Exploring a nanobody interface with ribonuclease VapC

Our target was ribonuclease VapC from an Omnitrophica bacterium, with this sequence: MSAIVIDASVAVKWFLPEIHAEAAGRVLKSRRKLLAPDLIWAEIGNTLWKKNLRREITLKESHEILQDFLRFPLHICSSKALLNTAWSLAIQHNISVYDSLYLALAIGSDCCLITADRKFYESLRGKAIGKKVVWVEDAK

The starting nanobody, numbered sequentially along its chain, was: QVQLVESGGGLVQPRGSLRLSCAASGFTSGILWTSWYRQAPGKEREMVSTINKHLTKGNYSDSVKGRFTISRDNAKNTVYLHMNSLKPEDTAVYYCNALLRYSSPWGQGTQVTVSS

Predicted starting complex, target first:
């Protein structure tokens, strides 16, 4: 019934036991509908590619995780459908259009965006829109 | 949907070794990762080690790094915790936990006692 938006910083932790992975797991266990813009697929692919490049995971491991992720049941919203709102938010708050797509989805779905991206989270502190963004360790 | 059964606990002397097993049954293909936790009397349950179904390397709490090793046998749907150089402080009930979408089932636990 209730929904939340998650970004790639949270979703990647469901498959890689990194810092904050336990908090990201609590988000996964919730009965909430998990929303994301379709950009998330490219962001996850890029994250796995970088981790392989840095030799943190093998090529075989990265490929297997990518396949599991593509089968994962997220509720995806078209970036095209979000773009007008995202562009306006990017201009208004001086944030990337990429990050703004997640925020636009949270606003349009009247729910929170949960993130494990510290820089993004802190860049919105003190702004009214920042109330839509919840730090992953604070999500319940 | 997923059941976890721990085994392999027991009484051991300091500096001894044990291998714990966590056998999974049911919808095991949905498991994303399996973790070992422990709970000593009067203390909170704490994470010990975690392994993803695709990775060969596990992750460990600072208190067990270098002494414990997590591994898995996918053919048997079993995750192992190899405990070496055991200390009295390792005395606890050890639980395994699996992460799935919508659930995170626990086993019933296995007692490890390190006598001093």

Every structure and binding outcome I describe is a computer prediction, with nothing measured at the bench.

1. We began with T56S/Y102G. The binder's T56, in CDR2, made a backbone hydrogen bond to target E61, while its Y102, in CDR3, rested against target R31. Due to these swaps, the predicted interaction was reinforced, and this variant became our baseline. S56 kept its predecessor's bond, and G102 formed a backbone-to-backbone bond with target L28. Contacts shifted elsewhere too, with binder W33 moving from target A21 toward W14 and L16, so I could credit neither swap alone.

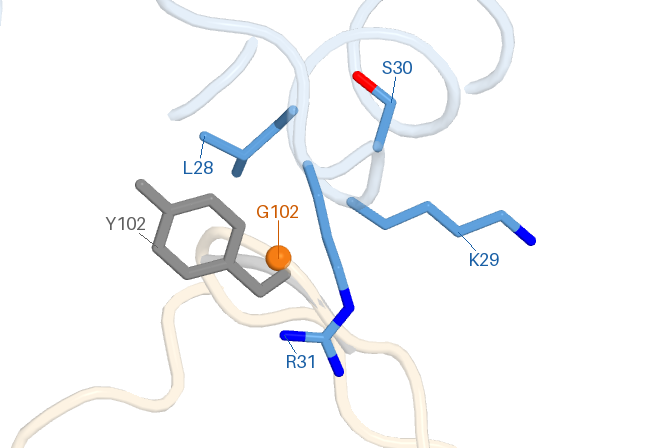
Y102G beside target L28, K29, S30 and R31, with the old side chain gray, the new one orange and the target's residues blue. These views use one predicted model apiece and draw its polar contacts as dashes; the text counts only contacts that most of the models share.

2. Next came N52Y in CDR2, where the asparagine touched target F15 and hydrogen-bonded to its backbone. Carrying N52Y, the binder formed a stronger predicted interaction than the baseline did, so we kept it. The tyrosine spread across target W14, F15, L16 and P17, and binder L32 reached target F72, although binder W33 lost contacts. A broad ring probably covered this nonpolar patch better than a small amide could.

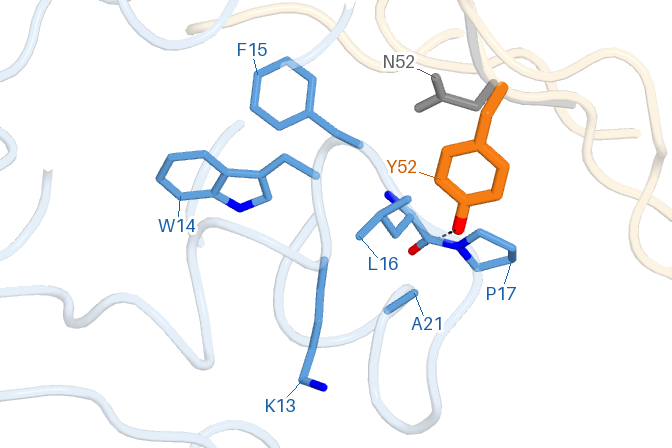
N52Y with the target's W14, F15, L16 and P17.

3. L55V shortened a CDR2 side chain lying against target P17 and E61. Once it was made, the binder was expected to grip about as tightly as the baseline, which stayed unchanged. Valine retained only P17, and binder L32 slipped off target F72. Apparently the lost contacts contributed little.

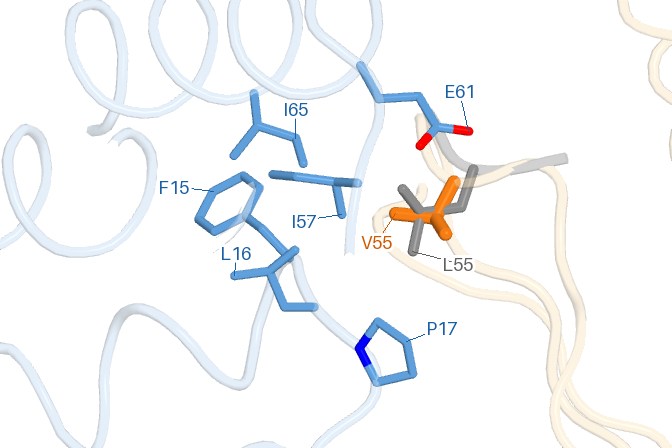
L55V near target L16, P17, I57 and E61.

4. S103Y changed a CDR3 serine whose backbone bonded to the backbone of target K29. If I had to sum up the prediction in a word, it'd be neutral, and we kept serine. Tyrosine made the same bond and added nothing, as you might expect when the main chain does the work.

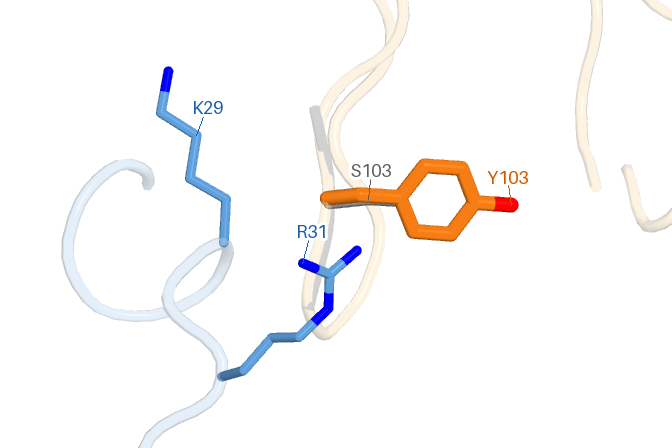
S103Y alongside target K29 and R31.

5. With S56D we returned to the CDR2 residue whose backbone bonded to target E61. The modelled interaction was undisturbed by the swap, and serine stayed. Yet the bond disappeared, and aspartate put a negative charge beside the negative E61. The contacts didn't explain why that was tolerated.

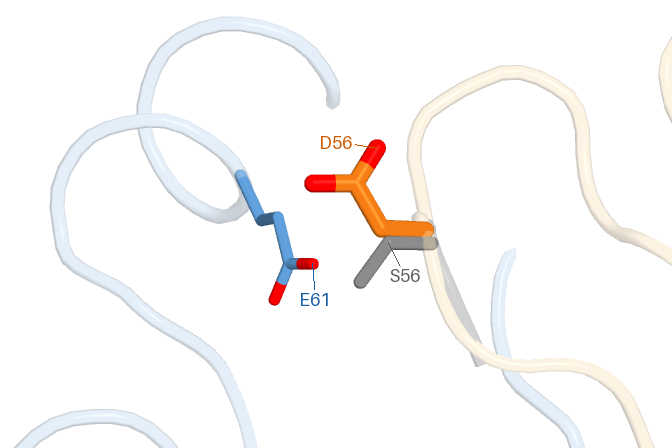
S56D next to target E61.

6. L99D replaced a CDR3 leucine nestled against G25 and L28 on a target helix. Carrying it, the binder formed a far weaker predicted interaction than the baseline, and we dropped it. No reliable bound arrangement emerged, so I had no new contacts to interpret. My inference was that a charged group, costly to strip of water, suited this nonpolar spot poorly.

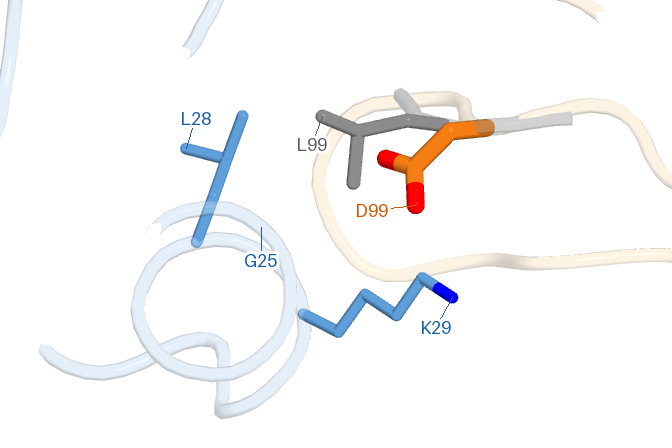
L99D with target G25, L28 and K29.

7. One position along, L100E changed a CDR3 leucine that only grazed target L28 and K29. With it in place, the computed grip was about as tight as before, and the baseline stood. Glutamate stayed just as peripheral, which probably explained why an acid was harmless here.

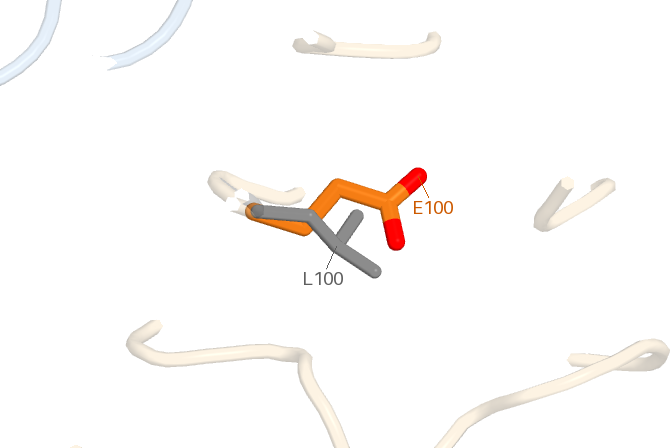
L100E, with no target residue near enough to be drawn.

8. H54F altered a CDR2 histidine that lay against target E64, I65 and D68 and hydrogen-bonded to both acids. In a word, the prediction was neutral, so histidine remained. Phenylalanine covered the same residues without those bonds, suggesting that surface contact could suffice here.

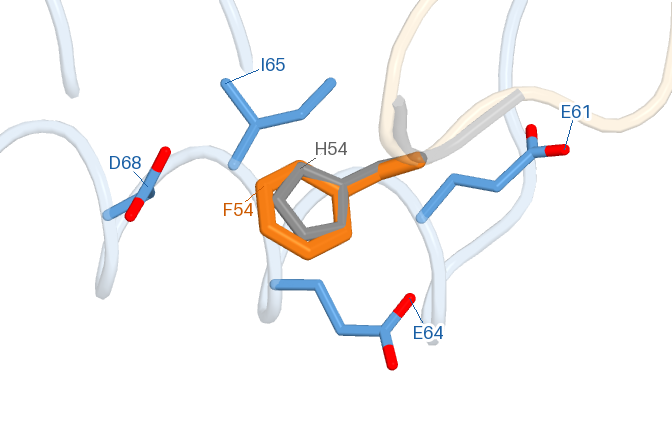
H54F facing target E64, I65 and D68.

9. Then came K53Y, at the CDR2 lysine that formed a salt bridge with target D68. Due to this swap, the predicted interaction was undermined, and we kept lysine. Tyrosine found no lasting contact with the target. The likely cost was the positive charge, which had complemented this acidic stretch of helix.

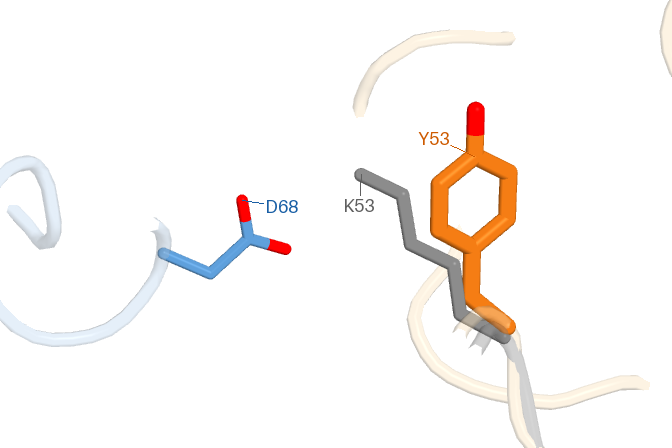
K53Y and target D68.

10. L32R/G102A changed two loops together. In CDR1, binder L32 touched target F15 and F72; in CDR3, G102 held its backbone bond to target L28. Carrying both swaps, the binder formed a weaker modelled interaction than the baseline, and neither went forward. The arginine reached target W14, F15, L28 and F72 and made a salt bridge to D68. But alanine merely brushed target K29 and R31, the L28 bond vanished, and binder R101, S103 and S104 lost contacts at target K29 and S30. That loosening of CDR3 may have outweighed the gains, though I couldn't tell which swap caused it.

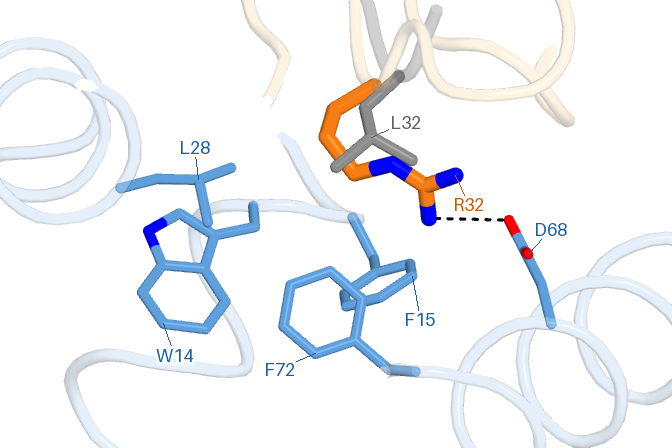
L32R among target W14, F15, L28, D68 and F72.

11. L32I revisited the CDR1 leucine touching target F15 and F72, this time alone. Once it was made, the binder was predicted to hold on about as tightly as the baseline, so leucine stayed. Isoleucine kept F15 and traded F72 for W14, apparently an even exchange of aromatic partners.

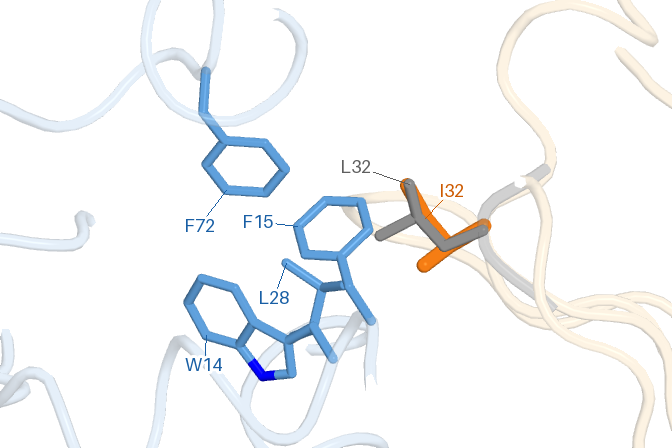
L32I among target W14, F15, L28 and F72.

12. Y52L replaced the CDR2 tyrosine spanning target W14 through P17. If I had to sum up its predicted effect in a word, it'd be worse, and we retained tyrosine. Leucine still touched F15, L16 and P17 but missed W14. Being hydrophobic seemed insufficient without the ring's reach.

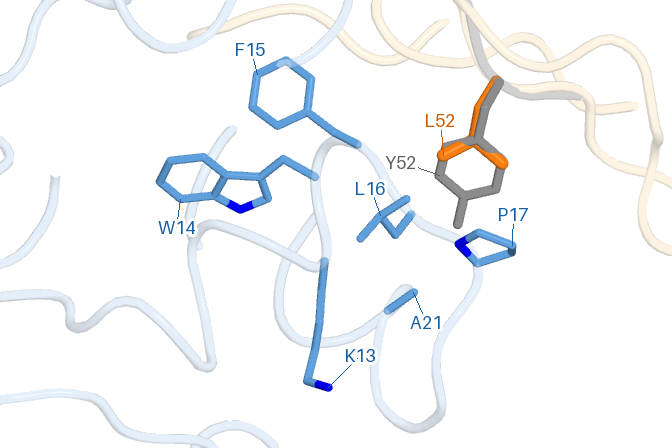
Y52L over the target stretch from K13 to P17, with A21.

13. H54N took us back to the CDR2 histidine against target E64, I65 and D68. The swap left the computed interaction undisturbed and the baseline unchanged. Asparagine touched E64 and I65 and hydrogen-bonded to D68, so a ring appeared unnecessary at this position.

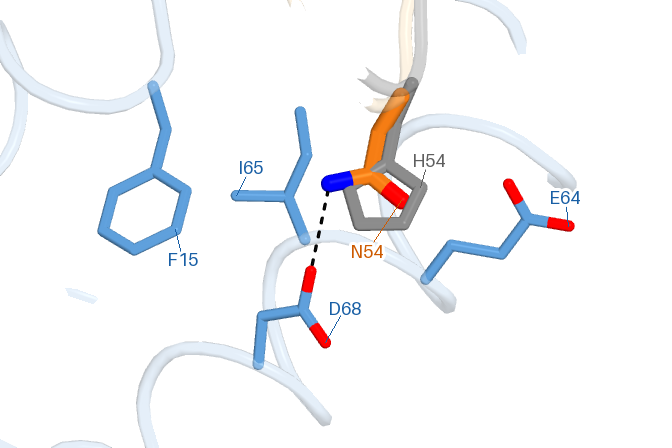
H54N near target F15, E64, I65 and D68.

14. H54S/L99I changed that same histidine along with the CDR3 leucine against target G25 and L28. Carrying the pair, the binder formed a weaker predicted interaction than the baseline, and we set both aside. Serine bonded to D68 but no longer covered E64 and I65, while isoleucine only skimmed G25 and L28. Binder R101 gained a bond to the target's L28 backbone, but binder L32 and S103 lost contacts. Poorer surface fit at either site could have been responsible.

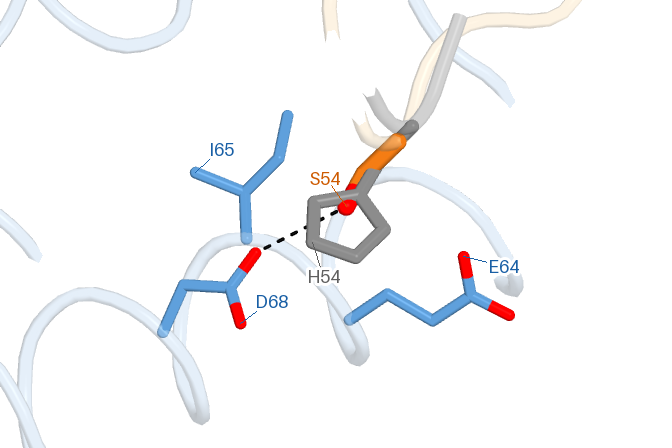
H54S opposite target E64, I65 and D68.

15. W33R swapped a CDR1 tryptophan that by then had only glancing contact with target K13, W14, A21 and G25. Once it was made, the binder was expected to grip more tightly than the baseline, and we adopted it. Arginine hydrogen-bonded to the backbone of target A21. A flexible hydrogen-bond donor probably served better than a bulky, poorly engaged ring.

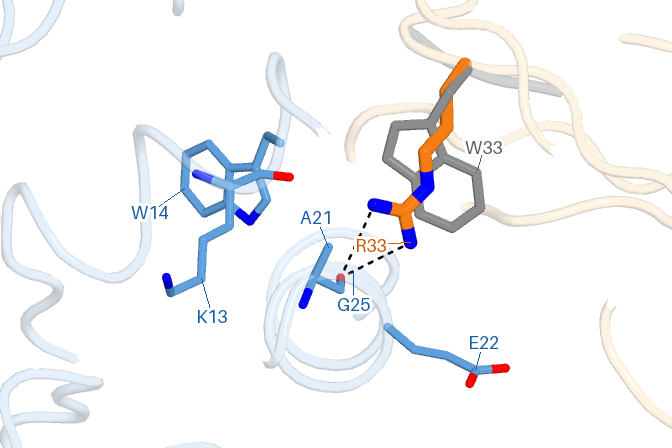
W33R near target K13, W14, A21, E22 and G25.

16. Y52H tested the CDR2 tyrosine, which covered target W14 through P17 and now also bonded to the L16 backbone. My word for this prediction would be worse, so tyrosine stayed. Histidine lost W14 and the hydrogen bond, and binder L55 lost touch with target L16. Like asparagine and leucine, it seemed too short to span the patch.

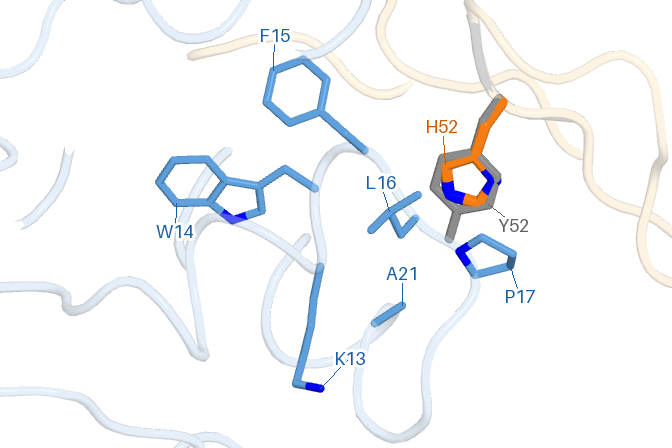
Y52H beside target W14, F15, L16 and P17.

17. G102Y restored the original CDR3 residue where glycine bonded to the backbone of target L28. The predicted interaction was undisturbed, and glycine remained. Tyrosine preserved the bond and regained target R31. Binder R101 also bonded to the L28 backbone, while binder Y37 and S103 lost their bonds to target E22 and K29. So glycine was apparently not essential, at least in this background.

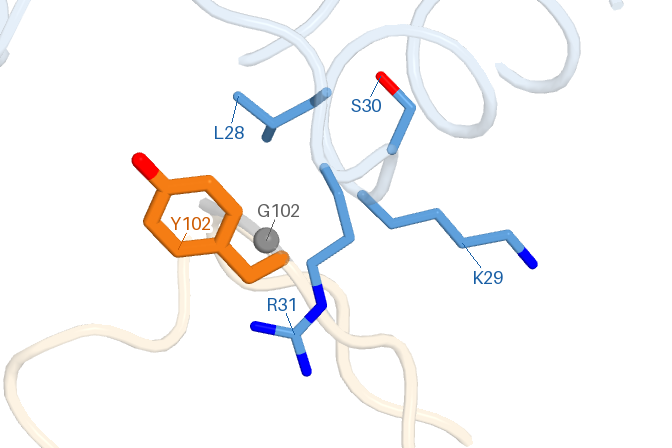
G102Y alongside target L28, K29, S30 and R31.

The best design overall carried W33R/N52Y/T56S/Y102G. It was predicted to bind far better than the start, with a confidently modelled interface, and its sequence was: QVQLVESGGGLVQPRGSLRLSCAASGFTSGILRTSWYRQAPGKEREMVSTIYKHLSKGNYSDSVKGRFTISRDNAKNTVYLHMNSLKPEDTAVYYCNALLRGSSPWGQGTQVTVSS

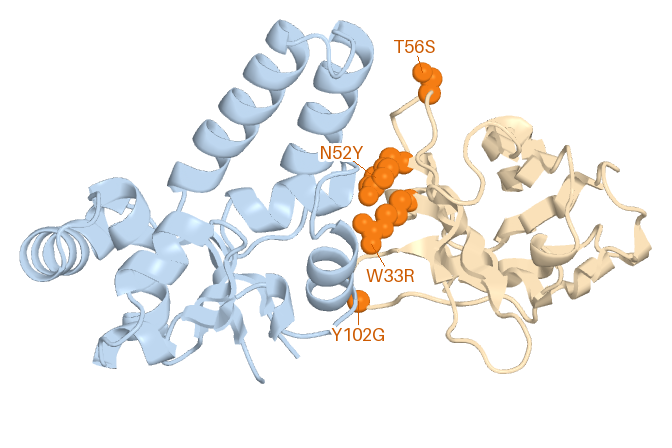
The whole final complex, with the target pale blue, the binder pale orange and the side chains that differ from the start as orange spheres.

So what did this target want from a binder? The predictions favored tyrosine at binder position 52, long enough to span target W14 through P17, and lysine at 53 to pair with target D68. They favored leucine at 99 against target G25 and L28, and arginine at 33 to reach the target's A21 backbone. The best design also held target L28 through R32 by their backbone, using binder R101, G102 and S103, although the side chains at 102 and 103 could vary.

There was room elsewhere, too. Binder position 32 accepted leucine or isoleucine against the target's aromatics, and 54 accepted histidine, phenylalanine or asparagine, each covering target E64 and I65. Positions 55, 56 and 100 tolerated the single swaps tried. Above all, the predictions argued against an acid at 99, and also against a shorter side chain at 52 or giving up the charge at 53. They disfavored L32R/G102A and H54S/L99I as pairs, without singling out either member.